# Editing an antibody Fv against a HemS/ChuX domain protein

A leucine in one of the target's loops marked this site, with side chains from both antibody chains gathered around it. The target was an archaeal haemin-degrading HemS/ChuX domain-containing protein. Every structure and outcome here was computed, and nothing was measured in an assay.

Target: MLFDLLSDIVKIDDVLLIIKNNVAVSETRSNSLSIRQKEKWITIGDNDGPSHMHINSELITHAEFVEEQKPDLISFSIRFYDQNQERVIGAFFTKMYDLNNHLVVGRKKIYDDLNQKYGSKIKF

Starting Fv: VH: QITLKESGPTLVKPTQTLTLTCTFSGFSLSTSGVTVSWIRQPPGKALEWLALISQKDKKFNNPSLKSRLTVTKDTSKNQVVLTMTNMDPVDTATYYCARVLSGNALDYWGQGTLVTVSS VL: DIQMTQSPSSLSTSVGDRVTITCRASQGIYRQLAWYQQKPGKAPKLLIYETTKLQSGVASRFSGSGSGTDFTFTISSLQPEDVATYFCQQGREYTLTFGQGTKLEIK

A model of the two together, with the target as the first chain:
């Protein structure tokens, strides 16, 4: 289920995959990325490409779809957590608004269809 | 009724700067959040997007022309102005201004103005 | 930039016939697609926006469909006044791009 969700996310263009610690934030755009799994390790991106990441699937315990009201817009994300309730990976949807700041219905449907497929809160 | 009208010179010489003004009637730039775009069409050729200014006054230029283009808004005159430097004969085209609608479609267009760049 | 490819480049058909024009985007455009009609010497006229929405004052014989990268424009029954060039346009990026056009003629 974790691999299936991450695979569906990676196939969606214009999603920012965010990994953050106390020192740095890494943001990787989903466009044109591959995904594969060998045993516990999920790899996004080609090993010989410009960037890639290795995710220990055993350390992600749950995920949730989050719509967060910001001052000027609603942020749409899927957030992945460890057993300590720490967010370890975030998938943030971009291109949700047009030049007049109207919600792009076709983009929102992609997020909503994925939310319906997996439910808003997912345990692994 | 909402209308847009382009105004400015119809003949310019190579290297000159073109200034075009788009004037709105039937709605107010000062009270309406609107995005305005400039587009050109060389004779017999496809439409080419030039520049736009968003409702929040963010400005975007076509990357292939960006150093040549300036777009500004004058809400007191209900106008949007395009400036294009270093004109060349290949820039001969009909120039349009248009209002941006939902999905970034262009719902109201000016009638267009043909600008000829020639010695 | 997102490239828009129209097909066919020209089309000749009879009054009353069904007309279909396709537009393909080089990447997904979230249904932010518009269709325009342009007659010689005139500015483009918006017919359809957001793939399927008919602009006010546009005849119901015009329609649009599609998703992802593949989009279709249809005239259900061609009328003499529909002779024009038709363009698609993507609105996913602020760098708006247009198809090269489809010239529609009557036999």
């Amino acid at each position: 289920m974790l691999f299936d969700l991450l695979s569906d996310i990676v196939k969606i263009d214009d999603v920012l995959l965010i990994i953050k610690n106390n020192v740095a934030v890494s943001e990787t755009r989903s466009n044109s990325l591959s995904i594969r799994q060998k045993e516990k390790w999920i790899t996004i991106g080609d090993n010989d490409g410009p960037s890639h990441m290795h995710i220990n699937s055993e350390l992600i315990t749950h995920a949730e779809f989050v719509e967060e009201q910001k001052p000027d817009l609603i942020s749409f994300s899927i957030r992945f957590y460890d057993q300590n309730q720490e967010r370890v990976i975030g998938a943030f949807f971009t291109k949700m608004y047009d030049l007049n700041n109207h919600l792009v219905v076709g983009r929102k449907k992609i997020y909503d269809d994925l939310n319906q497929k997996y439910g808003s809160k997912i345990k692994f | 009724q909402i209308t847009l009208k382009e105004s400015g010179p119809t003949l310019v010489k190579p290297t000159q700067t073109l200034t075009l003004t788009c004037t709105f009637s039937g709605f107010s730039l000062s009270t309406s959040g609107v995005t305005v775009s400039w587009i050109r069409q060389p004779p017999g050729k496809a439409l080419e997007w030039l520049a736009l200014i968003s409702q929040k006054d963010k400005k975007f230029n076509n990357p292939s022309l960006k150093s040549r283009l300036t777009v500004t808004k004058d809400t007191s005159k209900n106008q949007v102005v395009l400036t294009m430097t270093n004109m060349d004969p290949v820039d001969t085209a009909t120039y349009y201004c248009a209002r941006v609608l939902s999905g970034n479609a262009l719902d109201y267009w000016g009638q267009g103005t043909l600008v000829t760049v020639s010695s | 930039d997102i490239q828009m490819t129209q097909s066919p480049s020209s089309l000749s058909t009879s009054v009353g016939d069904r007309v279909t024009i396709t537009c393909r985007a080089s990447q997904g455009i979230y249904r932010q697609l518009a269709w325009y009609q342009q007659k010689p010497g005139k500015a483009p006229k918006l017919l359809i926006y957001e793939t399927t929405k008919l602009q006010s004052g546009v005849a119901s014989r015009f329609s649009g469909s599609g998703s992802g990268t593949d989009f279709t424009f249809t005239i259900s029954s061609l009328q003499p006044e529909d002779v024009a060039t038709y363009f698609c346009q993507q609105g996913r990026e602020y760098t708006l791009t247009f198809g090269q056009g489809t010239k529609l003629e009557i036999k």

Numbering runs sequentially along each chain, without an antibody scheme. Binder residues carry VH or VL, and unprefixed residues belong to the target.

That leucine, Leu99, initially lay against VH Thr35, VH Leu52, VH Asn104 and VL Tyr94. The CDR-H3 backbone hydrogen-bonded to its neighbours, Asp98 and Asn100, while VL reached Asp14, Lys95 and a helix bearing Arg107 and Ile110. A script chose the edits, and each candidate was built on the current lead and compared with it.

## VL Y30T

My guess from the predictions was that VL Y30T weakened binding. In CDR-L1, VL Tyr30 had hydrogen-bonded to Asp14 and Arg107 while resting against Arg107 and Ile110. Threonine was probably too short to cover that helix surface, although the candidate could not be placed reliably enough to check. The starting design stayed.

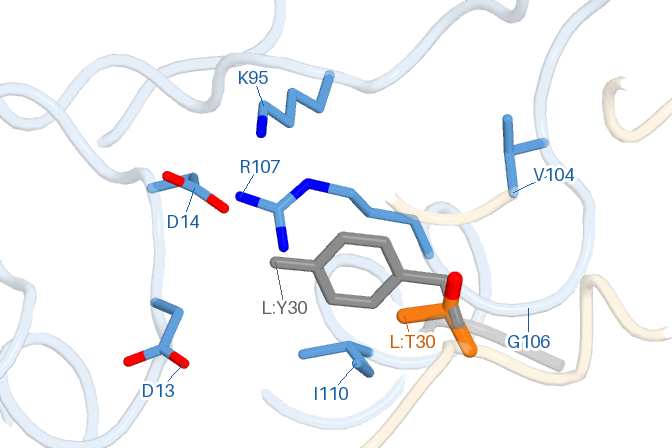
VL Y30T is shown with the old side chain gray, the new one orange and target residues blue, including Asp14, Arg107 and Ile110. The close-ups each come from a single predicted structure, whose polar contacts are dashed; the discussion ignores those that don't recur across predictions.

## VL R92Y

Our model estimated that VL R92Y greatly boosted binding. The CDR-L3 arginine had formed a salt bridge with Asp14. Tyrosine hydrogen-bonded to both Asp14 and Arg107 and lay against Lys95 and Arg107. A neutral ring with a polar tip plausibly suited this mixed-charge patch, since it could use the long hydrocarbon stems of the basic residues without repelling them.

Elsewhere, VH Phe60 met Leu99 and VH Ser102 met His102, while VL Tyr30 lost its bonds to Asp14 and Arg107 and VL Glu50 approached the similarly charged Asp98. This candidate became the current lead.

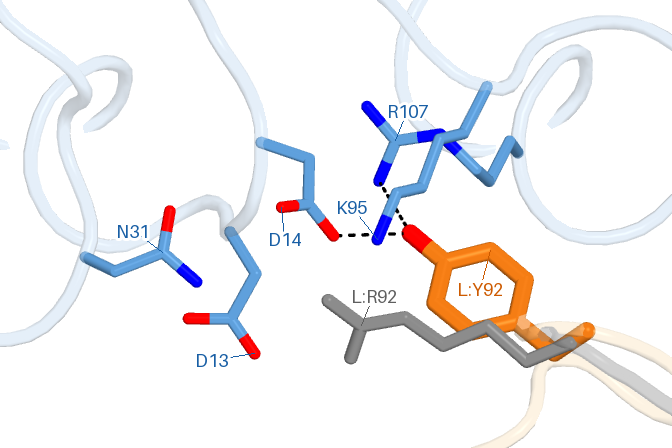
VL R92Y is drawn with target residues including Asp14, Lys95 and Arg107.

## VH T35Q

For this binder, VH T35Q was predicted to hinder binding severely. The CDR-H1 threonine had touched Leu99 and hydrogen-bonded to Asn100, doing both jobs with one compact side chain. The longer glutamine may have crowded the target loop, but no trustworthy pose emerged to show it. The edit was dropped.

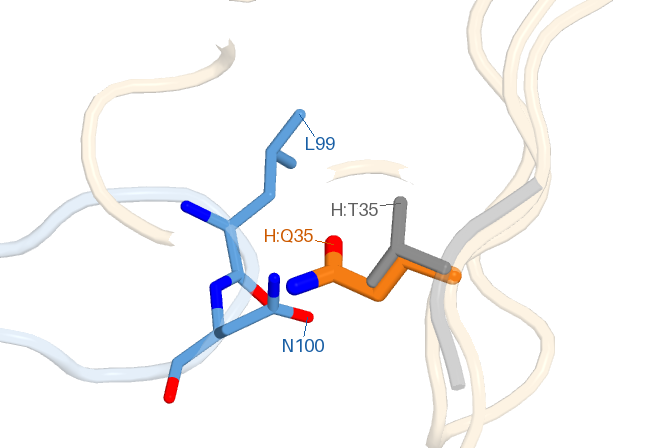
VH T35Q is laid onto the earlier design's pose, with target Leu99 and Asn100.

## VL Y92Q

Against the target, the VL Y92Q form performed far worse in the model than the current lead. Glutamine only grazed Asp14 and Lys95, giving up the tyrosine's hydrogen bonds and its hold on Arg107. VH Phe60 and VH Ser102 also lost their packing, although VL Tyr30 regained its bond to Arg107. Polarity alone seemed a poor substitute for the ring, and tyrosine stayed.

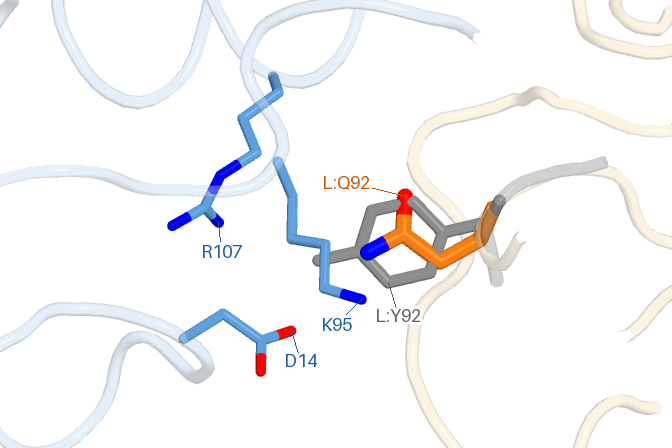
VL Y92Q appears with target Asp14, Lys95 and Arg107.

## VH F60T with VL Y92R

Together, VH F60T and VL Y92R appeared to impair predicted binding sharply. In CDR-H2, threonine lost the phenylalanine's contact with Leu99 and found no lasting replacement. In CDR-L3, arginine traded the tyrosine's contacts for salt bridges to Asp13 and Asp14.

VL Tyr30 gained contacts with Asp14, Lys95 and Arg107, but VH Gln55 stopped packing against Asn100, as did VH Ser102 against His102, and VL Tyr94 lost a bond to the Tyr97 backbone. The loss could not be assigned to either edit alone, and neither was kept.

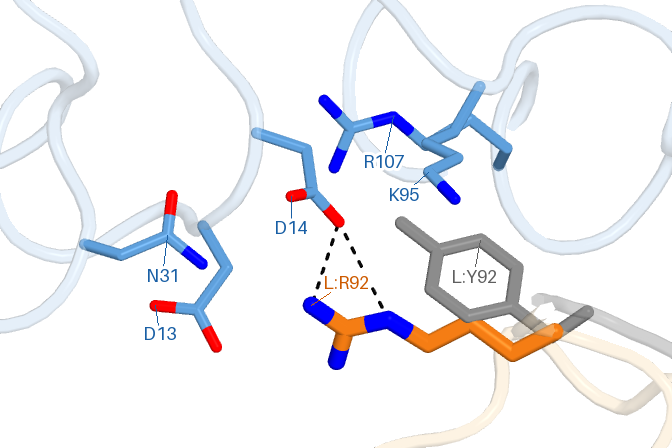
VL Y92R is shown with target residues including Asp13, Asp14, Lys95 and Arg107.

## VH L101Q with VH S102Y

Under VH L101Q and VH S102Y, the computed affinity moved upward. Both sat in CDR-H3. The leucine had only brushed Asp98 and Asn100, whereas glutamine hydrogen-bonded to Asn100, a reasonable match for those polar surroundings. Tyrosine still lay against His102 but gave up the serine's hydrogen bond to it. The new bond, the broader ring or both could have helped, and the pair entered the current lead together.

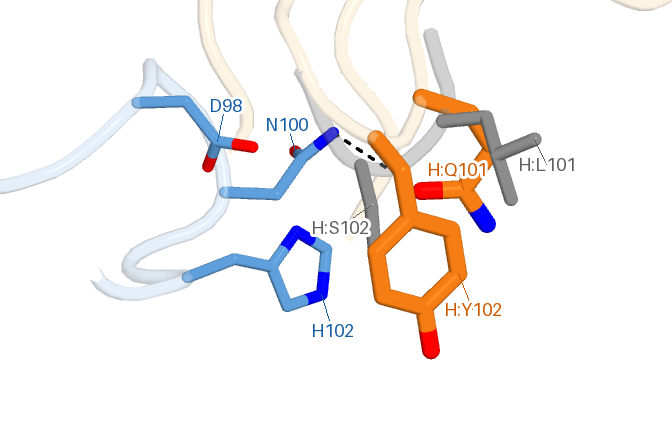
VH L101Q and VH S102Y are drawn with target Asp98, Asn100 and His102.

## VL Y92R

My reading of the predictions was that VL Y92R, now on its own, weakened binding. A salt bridge to Asp14 replaced the tyrosine's hydrogen bonds and packing. VL Tyr30 again picked up Asp14, Lys95 and Arg107 while losing a bond to Asp13, and VH Lys56 lost a salt bridge to Asp72.

The drop was smaller than with VH F60T alongside, but CDR-H3 had changed in between, so this did not isolate the phenylalanine's worth. The current lead stood.

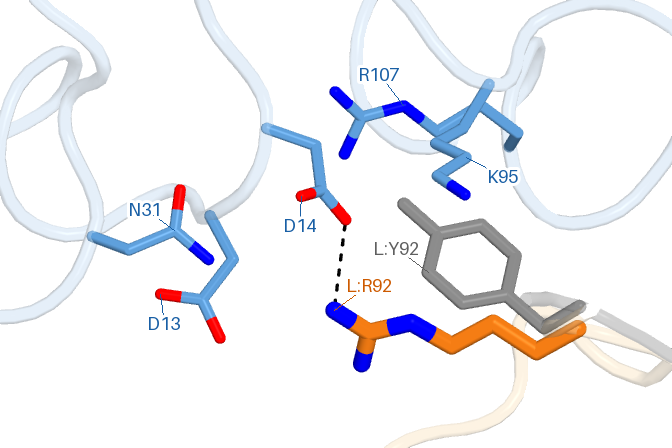
VL Y92R appears with target residues including Asp14, Lys95 and Arg107.

## VL R31N

Our model estimated that VL R31N boosted binding. Neither side chain at this CDR-L1 position held a stable contact with the target, so direct contacts did not explain the gain. The effect may have passed through neighbouring VL Tyr30, which gained packing against Val104 and exchanged its hydrogen bond to Asp13 for one to Arg107. The edit was carried forward.

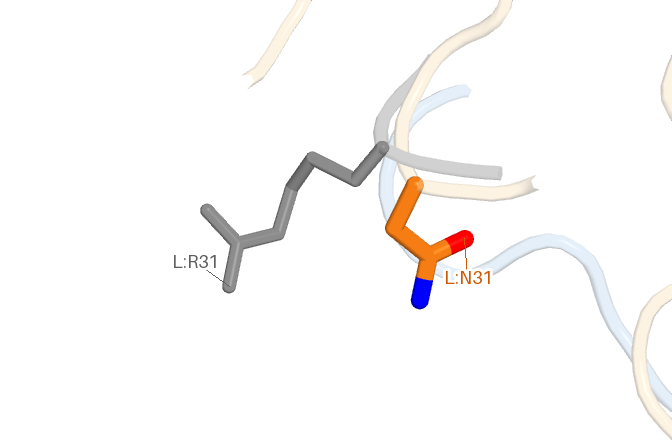
VL R31N is shown with no target residue near enough to draw.

## VL Y94M

For this binder, VL Y94M hindered modelled binding. Methionine preserved the CDR-L3 contact with Leu99 but lost the tyrosine's hydrogen bond to the Tyr97 backbone. Next door, VL Glu93 lost both its salt bridge to Lys95 and its like-charge approach to Asp14. Hydrophobic contact apparently covered only part of the tyrosine's job, and the edit was discarded.

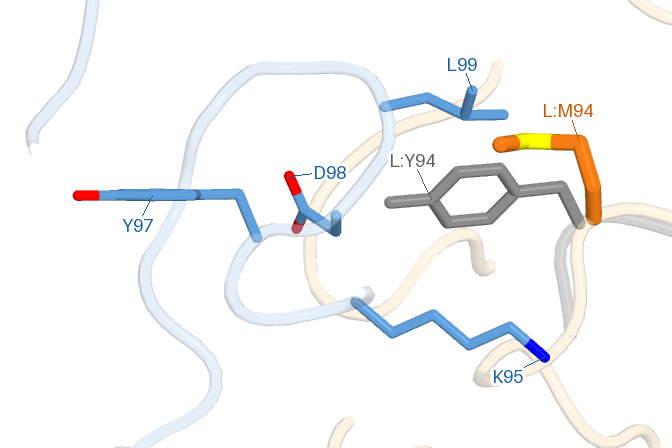
VL Y94M is drawn with target Lys95, Tyr97, Asp98 and Leu99.

## VH N104D

Against the target, the VH N104D form was predicted to perform worse than the current lead. Like the CDR-H3 asparagine, aspartate nestled against Asp98 and Leu99 and hydrogen-bonded to the Leu99 backbone. However, it put a negative charge beside Asp98, making repulsion the likely cost. Among other shifts, VL Tyr30 left Val104 and VL Asn31 bonded to the Gly106 backbone. VH Asn104 was retained.

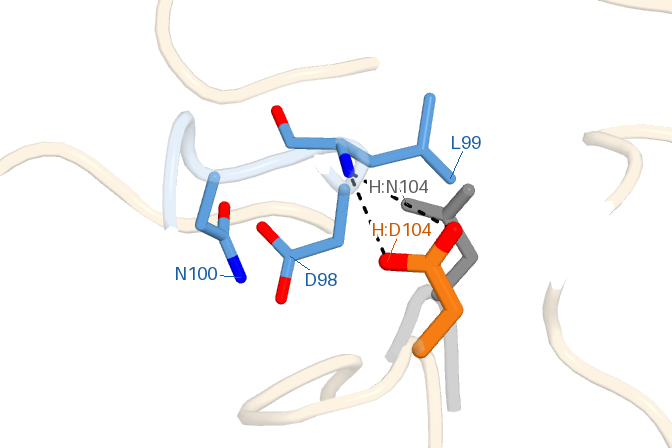
VH N104D appears with target Asp98, Leu99 and Asn100.

## VL Y30R

VL Y30R appeared to impair computed binding badly. By then the tyrosine lay across Val104, Gly106, Arg107 and Ile110 and hydrogen-bonded to Arg107. Arginine may have fitted that surface poorly and repelled Arg107, though its pose was too uncertain to say. As with threonine, losing the ring seemed costly, and the current lead was unchanged.

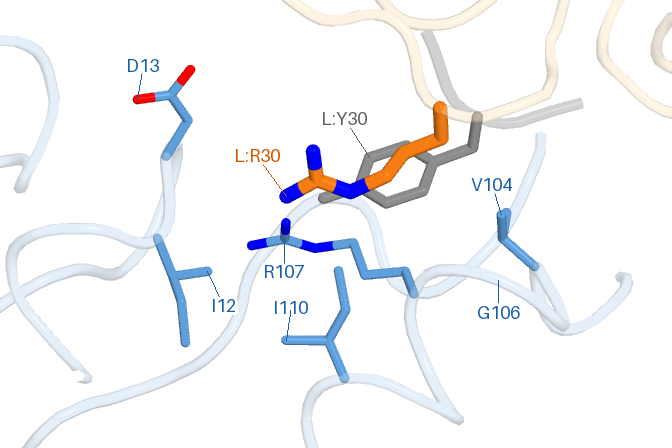
VL Y30R is shown with target residues including Val104, Gly106, Arg107 and Ile110.

## VL Y92D

Under VL Y92D, predicted affinity fell steeply. Aspartate made a salt bridge to Lys95, where tyrosine had spanned Asp14, Lys95 and Arg107. VH Phe60 also left Leu99 and VL Tyr94 lost its backbone bond, although VL Asn31 gained one to Gly106. Either charge at this position apparently satisfied only part of the patch. The edit was rejected.

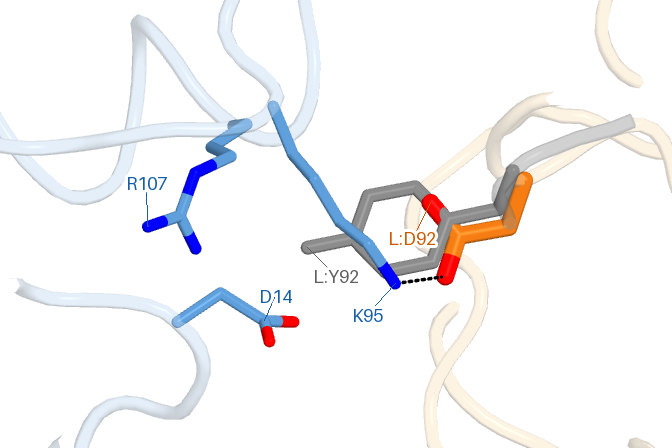
VL Y92D is drawn with target Asp14, Lys95 and Arg107.

## VH N104A

My guess from the model was that VH N104A greatly weakened binding. Alanine scarcely reached Leu99, losing the backbone hydrogen bond and the contact with Asp98, and VH Thr35 also came away from Leu99. Aspartate had preserved those contacts and cost less, which suggested that the asparagine's shape and bonding mattered along with its neutrality. Asparagine stayed.

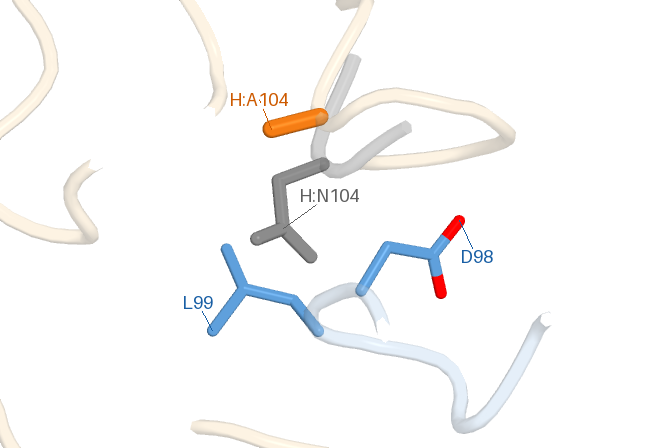
VH N104A appears with target Asp98 and Leu99.

## VH Y102L

Our model estimated that VH Y102L diminished binding. Both side chains rested against His102, and VL Glu50 no longer sat near Asp98, so the contacts offered no clear explanation. A flat ring may simply have matched histidine better than a branched side chain did. Tyrosine was kept.

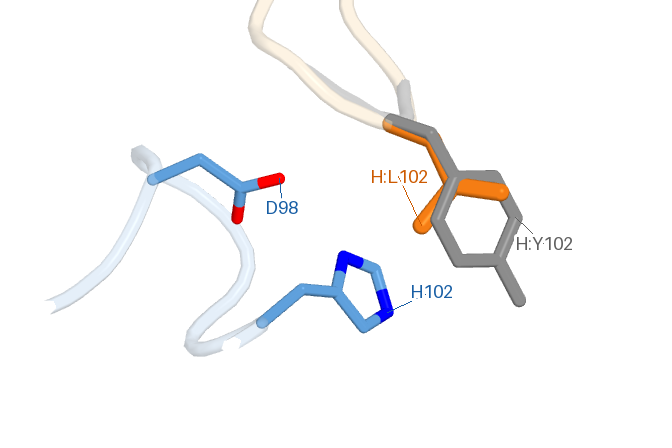
VH Y102L is shown with target Asp98 and His102.

## VH L101Q, VH S102Y, VL R31N and VL R92Y together

The best design overall carried these four edits. It was predicted to bind far better than the start, and its interface was modelled with confidence.

Final Fv: VH: QITLKESGPTLVKPTQTLTLTCTFSGFSLSTSGVTVSWIRQPPGKALEWLALISQKDKKFNNPSLKSRLTVTKDTSKNQVVLTMTNMDPVDTATYYCARVQYGNALDYWGQGTLVTVSS VL: DIQMTQSPSSLSTSVGDRVTITCRASQGIYNQLAWYQQKPGKAPKLLIYETTKLQSGVASRFSGSGSGTDFTFTISSLQPEDVATYFCQQGYEYTLTFGQGTKLEIK

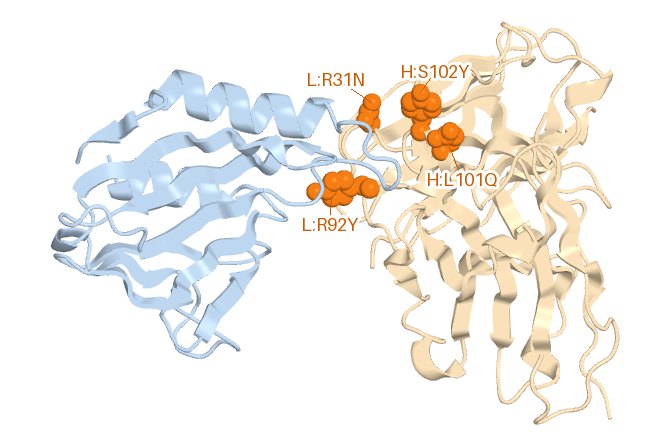
The whole final complex shows the target in pale blue, the binder in pale orange and side chains that differ from the start as orange spheres.

The predictions favored a close, uncharged fit around the loop from Asp98 to Asn100: compact VH Thr35, VH Asn104 bonding to the backbone, and VL Tyr94 supplying both a ring and a hydroxyl. VH Leu52 and VH Phe60 completed the hydrophobic surroundings of Leu99, though neither was tested alone. Polar VH Gln101 at Asn100 and aromatic VH Tyr102 at His102 were favored as a pair.

They also favored VL Tyr30 along the helix and VL Tyr92 across Asp14, Lys95 and Arg107, with asparagine preferred to arginine at VL position 31, perhaps indirectly. The things to avoid, by these predictions, were trading the interface tyrosines for charged or other non-aromatic side chains, lengthening VH Thr35 to glutamine, and trimming VH Asn104 or making it acidic beside Asp98.